Side-chain changes in a nanobody designed against an ANR family transcriptional regulator

The site on this ANR family transcriptional regulator from Pasteurellaceae mixes nonpolar and charged side chains across helices and adjoining loops. A binder must cover the nonpolar surface without burying polar groups that then lack partners. Every structure described here, and every gain, loss or neutral effect, is a computational estimate rather than a measurement.

Target sequence: MNKNINNFNRFKYYSEQAAKNERCGELQDAKEQWAIAELNAPGVKNREWCKYRAKFCERVLSKPF

Starting nanobody (VHH): QVQLVESGGGSVQAGGSLRLSCVASGDTSSIFRIGWFRQAPGKEREGVAALRISGGITYYADSVKGRFTVSLDNAKNTVYLQMNSLKPEDTALYYCAAKLKLKSLYEEKPEYKYWGQGTQVTVSA

Predicted starting complex, target first:
Amino acid sequence: MNKNINNFNRFKYYSEQAAKNERCGELQDAKEQWAIAELNAPGVKNREWCKYRAKFCERVLSKPF
Amino acid sequence: QVQLVESGGGSVQAGGSLRLSCVASGDTSSIFRIGWFRQAPGKEREGVAALRISGGITYYADSVKGRFTVSLDNAKNTVYLQMNSLKPEDTALYYCAAKLKLKSLYEEKPEYKYWGQGTQVTVSA
């Protein structure tokens, strides 16, 4: 099922959307998209980067002051 | 560079209302969040309310929840703090401040970098 449904690169798509949203201040969306990118990351370095950025977004969101 | 100017402060009796304004100018598209802070004499400055520009998500300190409302008029680059059911404990110098968007993924975190000069709110018993 998964191979036939999607030819697009999930990691690339979600990591690029997450980065765009992070720069635009849409940190809730960015956090969620970094988490999806993490699940689809092709290697350890990419996975850890996504995890790190998701945690960063959460820290900023959780501290309004 | 962002400039912020507060207005709307004054004196009211307990139970009264005031609306504060925070007018932003300069590079306003870079603003991520506007926060309202207050400081009473001899006390530490505390966060009161904040508004995230994208999505209009609001945050309130427990001491003002249900009484204060923050809102945005994007056309006027103005954030309002509607303060209802005012108490003497709300007496303070009120500031607005701007937290900017990150310019790159290497920035550590946004901080409240730009501050207004403040507007006094005095609530008499």
């Amino acid at each position: 099922m998964n191979k036939n449904i999607n030819n697009f690169n999930r990691f690339k798509y979600y990591s690029e959307q997450a980065a765009k949203n992070e720069r635009c201040g849409e940190l809730q969306d960015a956090k969620e998209q970094w988490a999806i990118a993490e699940l689809n990351a092709p290697g350890v370095k990419n996975r850890e980067w996504c995890k790190y950025r998701a945690k960063f977004c959460e820290r900023v969101l959780s501290k309004p002051f | 560079q962002v400039q912020l100017v507060e207005s709307g402060g004054g004196s009211v009796q307990a139970g009264g209302s005031l609306r504060l304004s925070c007018v932003a100018s300069g590079d306003t598209s870079s603003i991520f969040r506007i926060g309202w802070f207050r400081q009473a004499p001899g006390k530490e400055r505390e966060g009161v309310a904040a508004l995230r520009i994208s999505g209009g998500i609001t945050y309130y300190a427990d001491s003002v929840k249900g009484r204060f409302t923050v809102s945005l008029d994007n056309a006027k680059n103005t954030v309002y703090l509607q303060m209802n059911s005012l108490k003497p404990e709300d007496t303070a110098l009120y500031y607005c401040a701007a937290k900017l968007k990150l310019k790159s993924l290497y920035e550590e975190k946004p901080e409240y970098k730009y501050w207004g000069q403040g507007t006094q709110v005095t609530v008499s018993a």

Numbering is sequential along each chain, without an antibody numbering scheme. All mutations are in the binder, and each mutant is compared with the reference, the best design so far. The first reference is the starting nanobody, which has no reliably modelled pose.

L105M, in CDR3, leaves computed binding about level. Methionine is a more flexible hydrophobe than leucine, but neither design docks convincingly, so their contacts cannot be compared. The reference is unchanged.

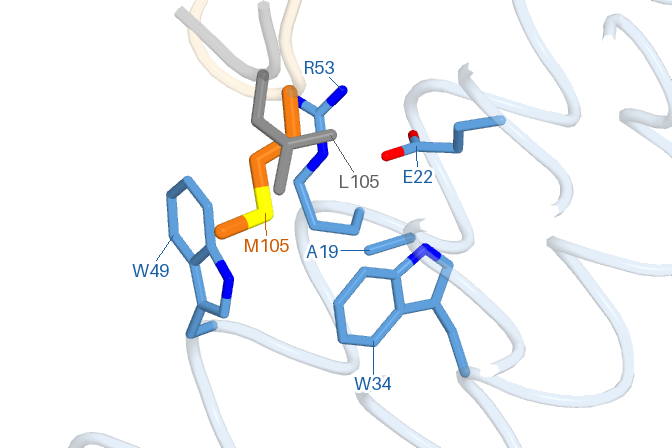
L105M near target Ala19, Glu22, Trp34, Trp49 and Arg53, with the old side chain gray, the new one orange and target residues blue. Dashes in these pictures mark polar contacts in a single prediction; the discussion ignores those that don't recur across predictions.

With K109E, also in CDR3, computed binding goes up. A credible pose emerges, in which Glu109 rests on target Phe56 and forms salt bridges with target Arg59 and Lys63. The charge reversal probably turns repulsion from this basic patch into attraction. This mutant becomes the reference.

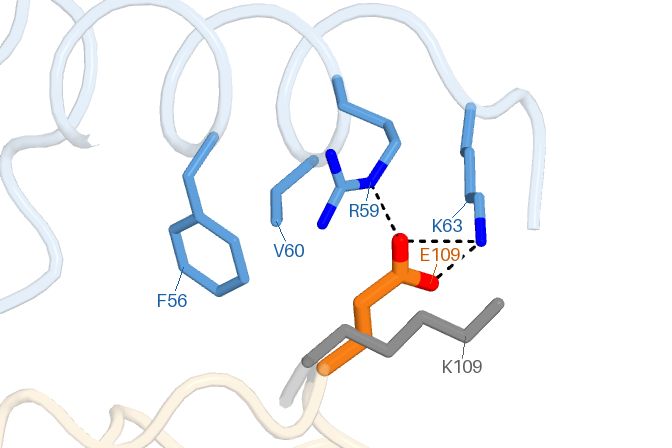
K109E with target Phe56, Arg59, Val60 and Lys63.

The CDR3 mutation L102P is roughly neutral by the score. Proline lies against target Phe56, as leucine does, while contacts elsewhere are traded. Among them, binder Phe37 gains target Phe65, and binder Glu109 loses Phe56. These shifts may cancel, and Leu102 stays.

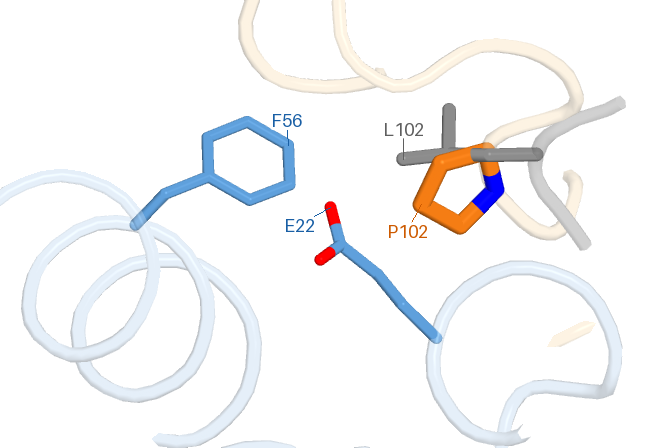
L102P with target Glu22 and Phe56.

R33Q/E108P, spanning CDR1 and CDR3, is far superior by the score. Arg33 hydrogen-bonds to the backbone of target Val60, Lys63 and Phe65 and leans on Phe65, whereas the shorter, neutral Gln33 bonds to the backbone of Lys63 and Pro64. Binder Phe37 now meets Phe65, binder Ala50 meets Pro64, and binder Lys99 moves its hydrogen bond from the backbone of Phe65 to that of Lys63. Position 108 only grazes target Phe56 in either form. The target's C-terminal tail appears better seated, although this pair alone cannot apportion the credit. Both mutations enter the reference.

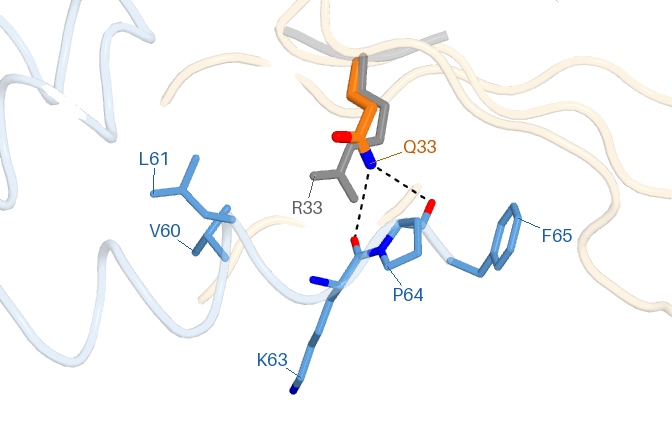
R33Q with target Val60, Leu61, Lys63, Pro64 and Phe65.

On this new reference, L102P sends computed binding sharply down. Leucine packs against target Phe56, but proline merely brushes target Glu22 and Arg23, and binder Glu109 stops packing against target Arg59. The earlier neutral result suggests that the cost of proline depends on the surrounding interface.

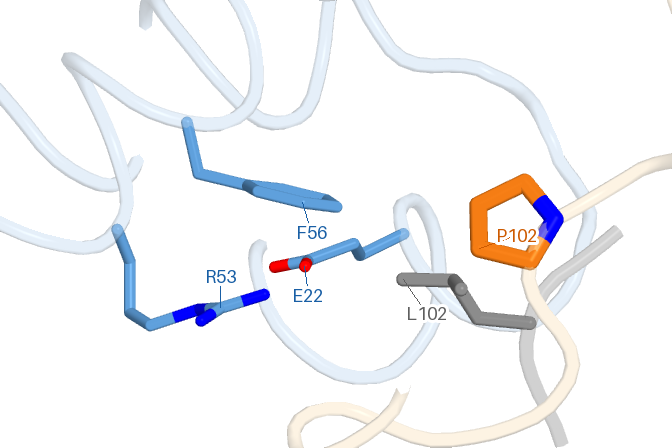
L102P with target Glu22, Arg53 and Phe56.

The reversion E109K is far inferior by the score. Glutamate lies along target Phe56, Arg59 and Lys63 and pairs with the basic side chains, while lysine leaves no dependable pose. Charge complementarity is again the likely explanation, and Glu109 is retained.

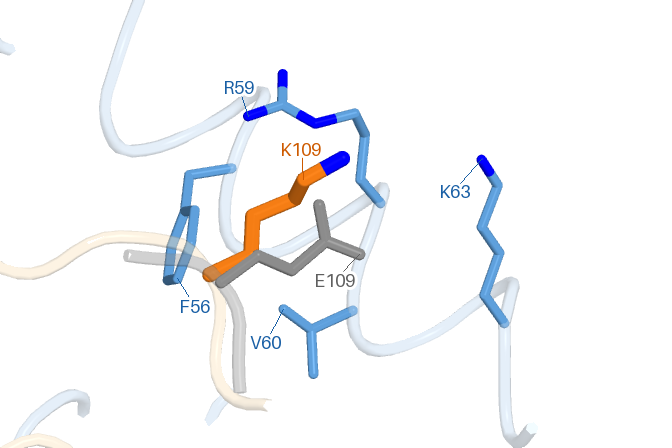
E109K with target Phe56, Arg59, Val60 and Lys63.

With E107P, in CDR3, computed binding drops steeply. Glu107 makes only glancing contact with target Phe56, so its contacts do not explain why the mutant cannot be placed with confidence. Proline restricts the backbone and removes an amide hydrogen, which may disturb the loop.

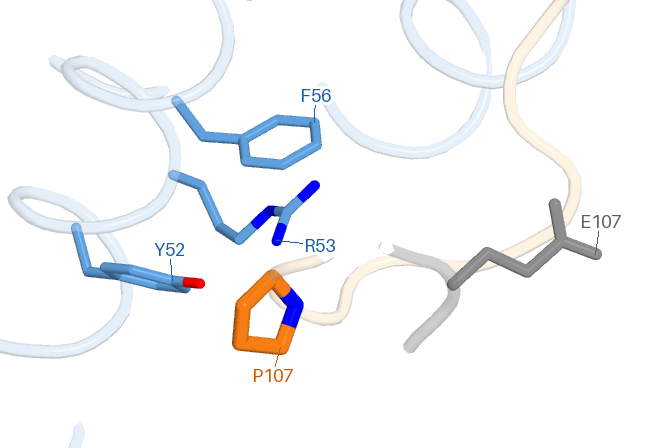
E107P laid onto the reference pose, with target Tyr52, Arg53 and Phe56.

L105G also lowers computed binding greatly. Leu105 nestles among target Ala19, Glu22, Trp34 and Trp49, and its backbone hydrogen-bonds to target Arg53. The glycine mutant has no reliable pose, plausibly because it empties this largely hydrophobic pocket and loosens the loop.

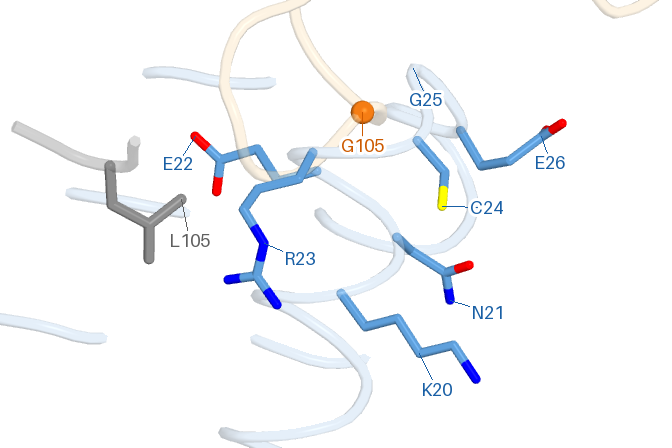
L105G laid onto the reference pose, with the target stretch from Lys20 to Glu26.

The double mutant L102P/L105V is inferior by the score. Pro102 keeps contact with target Phe56. Val105 retains target Ala19, Trp49 and the backbone bond to Arg53, but falls short of Glu22 and Trp34. Valine may underfill the pocket, though the contacts do not settle why the pair costs less than L102P alone. Both leucines stay.

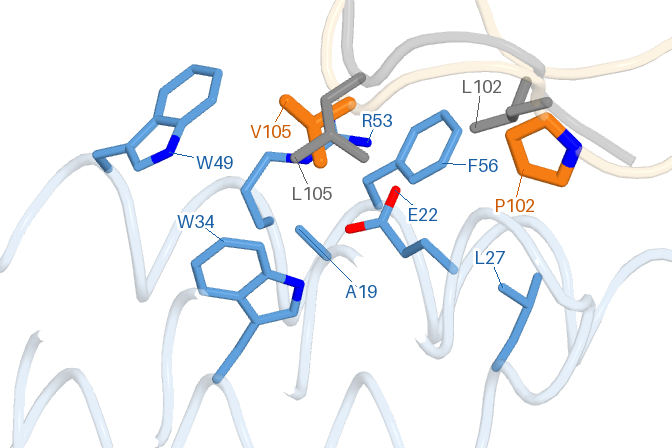
L102P/L105V with target Ala19, Glu22, Leu27, Trp34, Trp49, Arg53 and Phe56.

Y59A, in CDR2, raises computed binding. Tyrosine hydrogen-bonds to the backbone of target Leu61 and packs against Pro64, while alanine keeps only the Pro64 contact. A lost bond does not account for a gain, but the smaller side chain may relieve crowding beside the tail. Ala59 joins the reference.

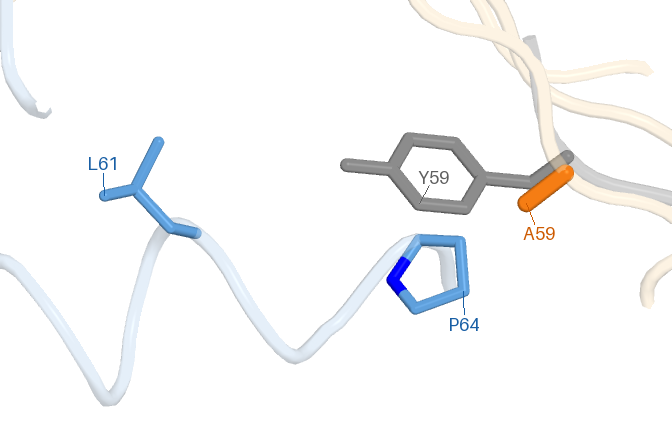
Y59A with target Leu61 and Pro64.

For Q33R/L105V, computed binding goes down by a wide margin. Arg33 keeps the bond to the backbone of target Lys63, gives up that to Pro64 and lies on Phe65. Binder Phe37 and Ala50 lose their packing on the tail. Val105 still touches target Ala19 and Trp49, but lacks leucine's packing with Glu22, Arg23, Trp34 and Arg53. Either mutation could contribute.

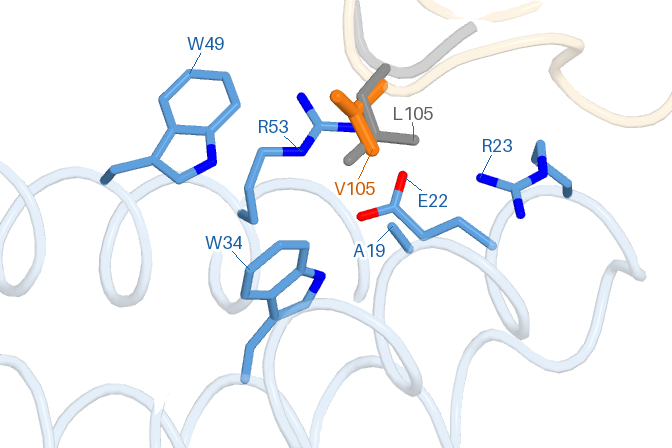
L105V with target Ala19, Glu22, Arg23, Trp34, Trp49 and Arg53.

Q33R alone is likewise far inferior by the score. Binder Phe37 again loses target Phe65, binder Ala50 loses Pro64, and binder Lys99 returns from the backbone of Lys63 to that of Phe65. The long, charged arginine seems to hold the tail away from these partners. Because Pro108 is still present, this mutant isolates glutamine's value and suggests that R33Q drove much of the earlier gain.

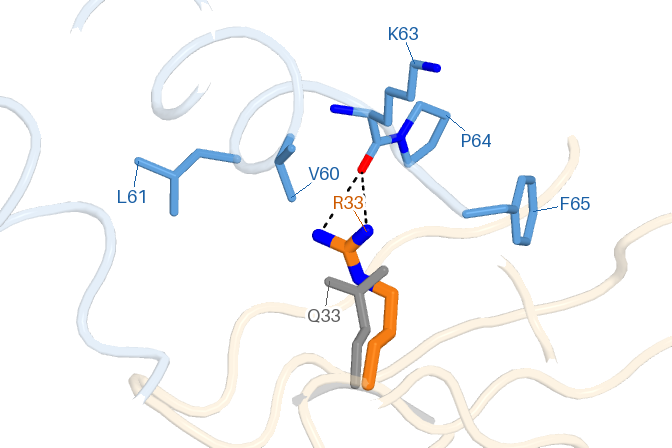
Q33R with target Val60, Leu61, Lys63, Pro64 and Phe65.

Q33R/L102P brings a large fall in computed binding. In the reference, Gln33 bonds to the backbone of target Lys63 and Pro64, and Leu102 covers target Glu22 and Phe56. The mutant yields no trustworthy pose, perhaps because the tail and helix contacts are disturbed together.

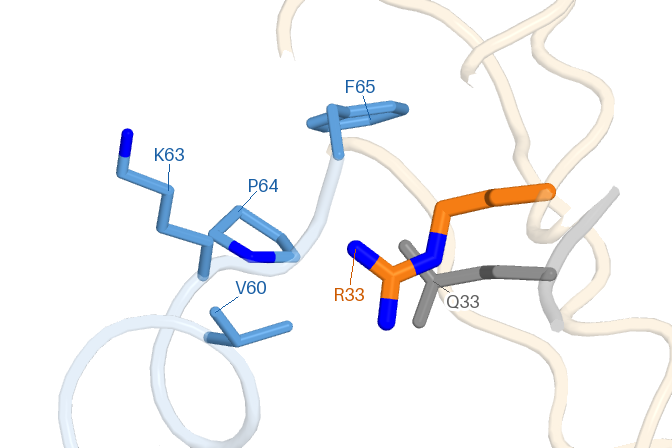
Q33R with target Val60, Lys63, Pro64 and Phe65.

S54M/E109N, spanning CDR2 and CDR3, is much inferior by the score. Methionine cannot reproduce the hydrogen bond from Ser54 to target Glu26, and asparagine lacks the charge for salt bridges with target Arg59 and Lys63. No convincing pose remains. The result fits a preference for an acid at 109, but the effects are not separated.

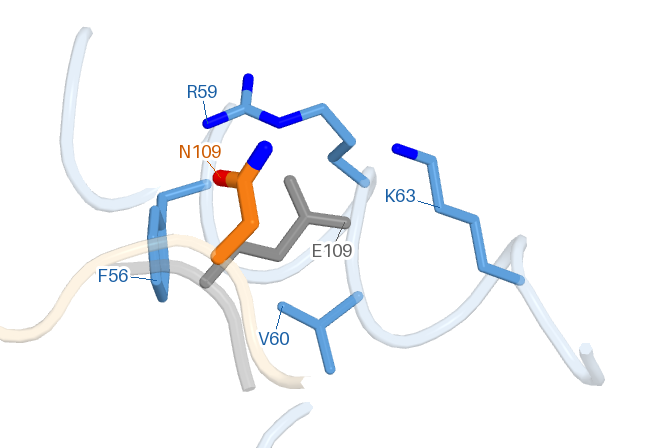
E109N laid onto the reference pose, with target Phe56, Arg59, Val60 and Lys63.

When L102P/L105V is made on the Ala59 reference, computed binding goes down. Pro102 holds target Phe56 but loses Glu22, and Val105 packs only against target Ala19 and Trp49 while keeping the backbone bond to Arg53. The smaller residues appear to cover the helices less fully.

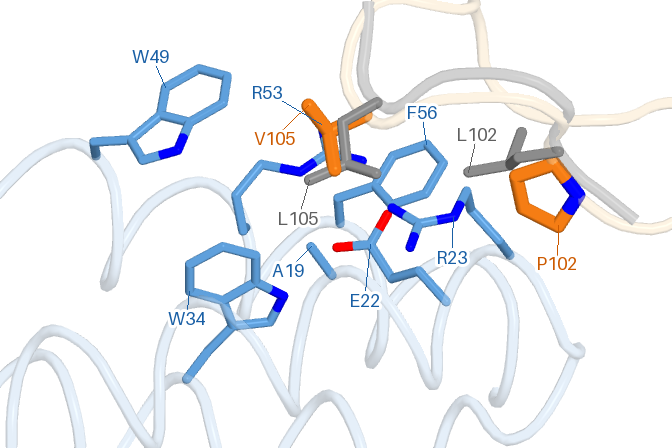
L102P/L105V with target Ala19, Glu22, Arg23, Trp34, Trp49, Arg53 and Phe56.

P110L, in CDR3, reduces computed binding substantially. Both residues touch target Val60, but binder Lys101 ceases to pack on target Gly25, and binder Leu105 on target Arg53. These distant losses suggest that the proline ring sets the shape of the loop.

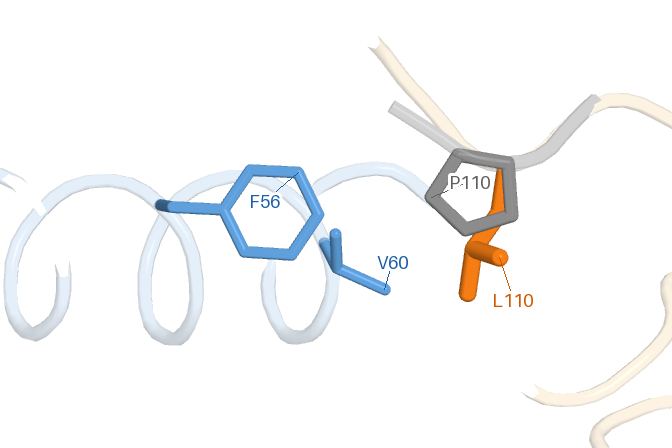
P110L with target Phe56 and Val60.

By the score, the CDR3 pair L102V/Y112F is far inferior. Val102 keeps target Phe56 but not Glu22. Phe112 still packs against target Phe65, but lacks the hydroxyl and loses both the backbone hydrogen bond and the packing with Pro64. Binder Leu105 also stops packing on target Arg53. The cost cannot be assigned to either mutation alone.

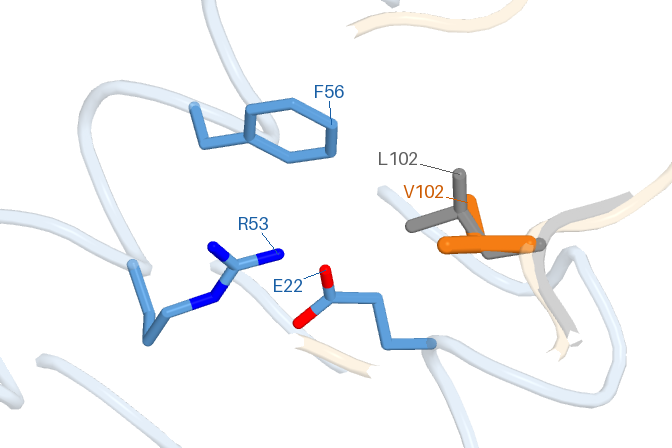
L102V with target Glu22, Arg53 and Phe56.

With L102P alone on the Ala59 reference, computed binding goes down. Proline maintains contact with target Phe56 but does not reach Glu22. Leucine's greater length and freer backbone seem to suit the interface as it now stands, and the reference is unchanged.

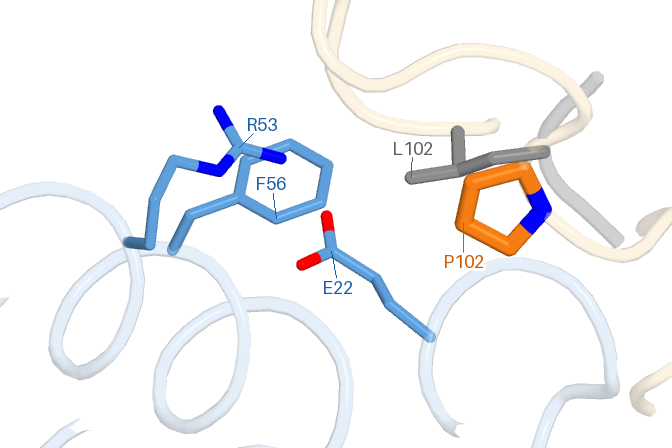
L102P with target Glu22, Arg53 and Phe56.

The best design overall is R33Q/Y59A/E108P/K109E. Its computed binding is far superior to that of the starting nanobody, and its interface is predicted with moderate confidence.

Final nanobody: QVQLVESGGGSVQAGGSLRLSCVASGDTSSIFQIGWFRQAPGKEREGVAALRISGGITAYADSVKGRFTVSLDNAKNTVYLQMNSLKPEDTALYYCAAKLKLKSLYEPEPEYKYWGQGTQVTVSA

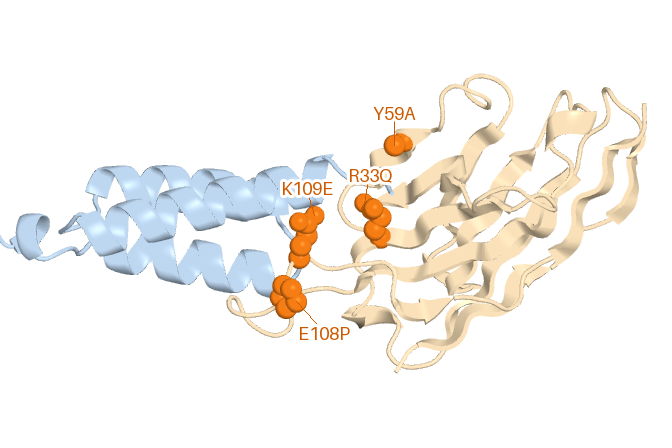
The final complex, with the target pale blue, the binder pale orange and side chains that differ from the start as orange spheres.

For this target, the predictions favor an acidic side chain at binder position 109, facing target Arg59 and Lys63, and a hydrophobe of leucine's size at 105, in the pocket lined by target Ala19, Trp34 and Trp49. They favor Leu102 across target Glu22 and Phe56, and Pro110 against target Val60. At the target's tail they prefer neutral, hydrogen-bonding Gln33 and small Ala59, with binder Phe37, Ala50, Lys99 and Tyr112 completing the contacts. Binder Ser54 and Tyr112 supply hydrogen bonds that appear worth keeping, although neither is tested alone, and Pro108 has no demonstrated benefit of its own. The predictions disfavor lysine at 109, arginine at 33, glycine at 105, leucine at 110, proline at 107 and, once the rest of the interface is in place, proline at 102.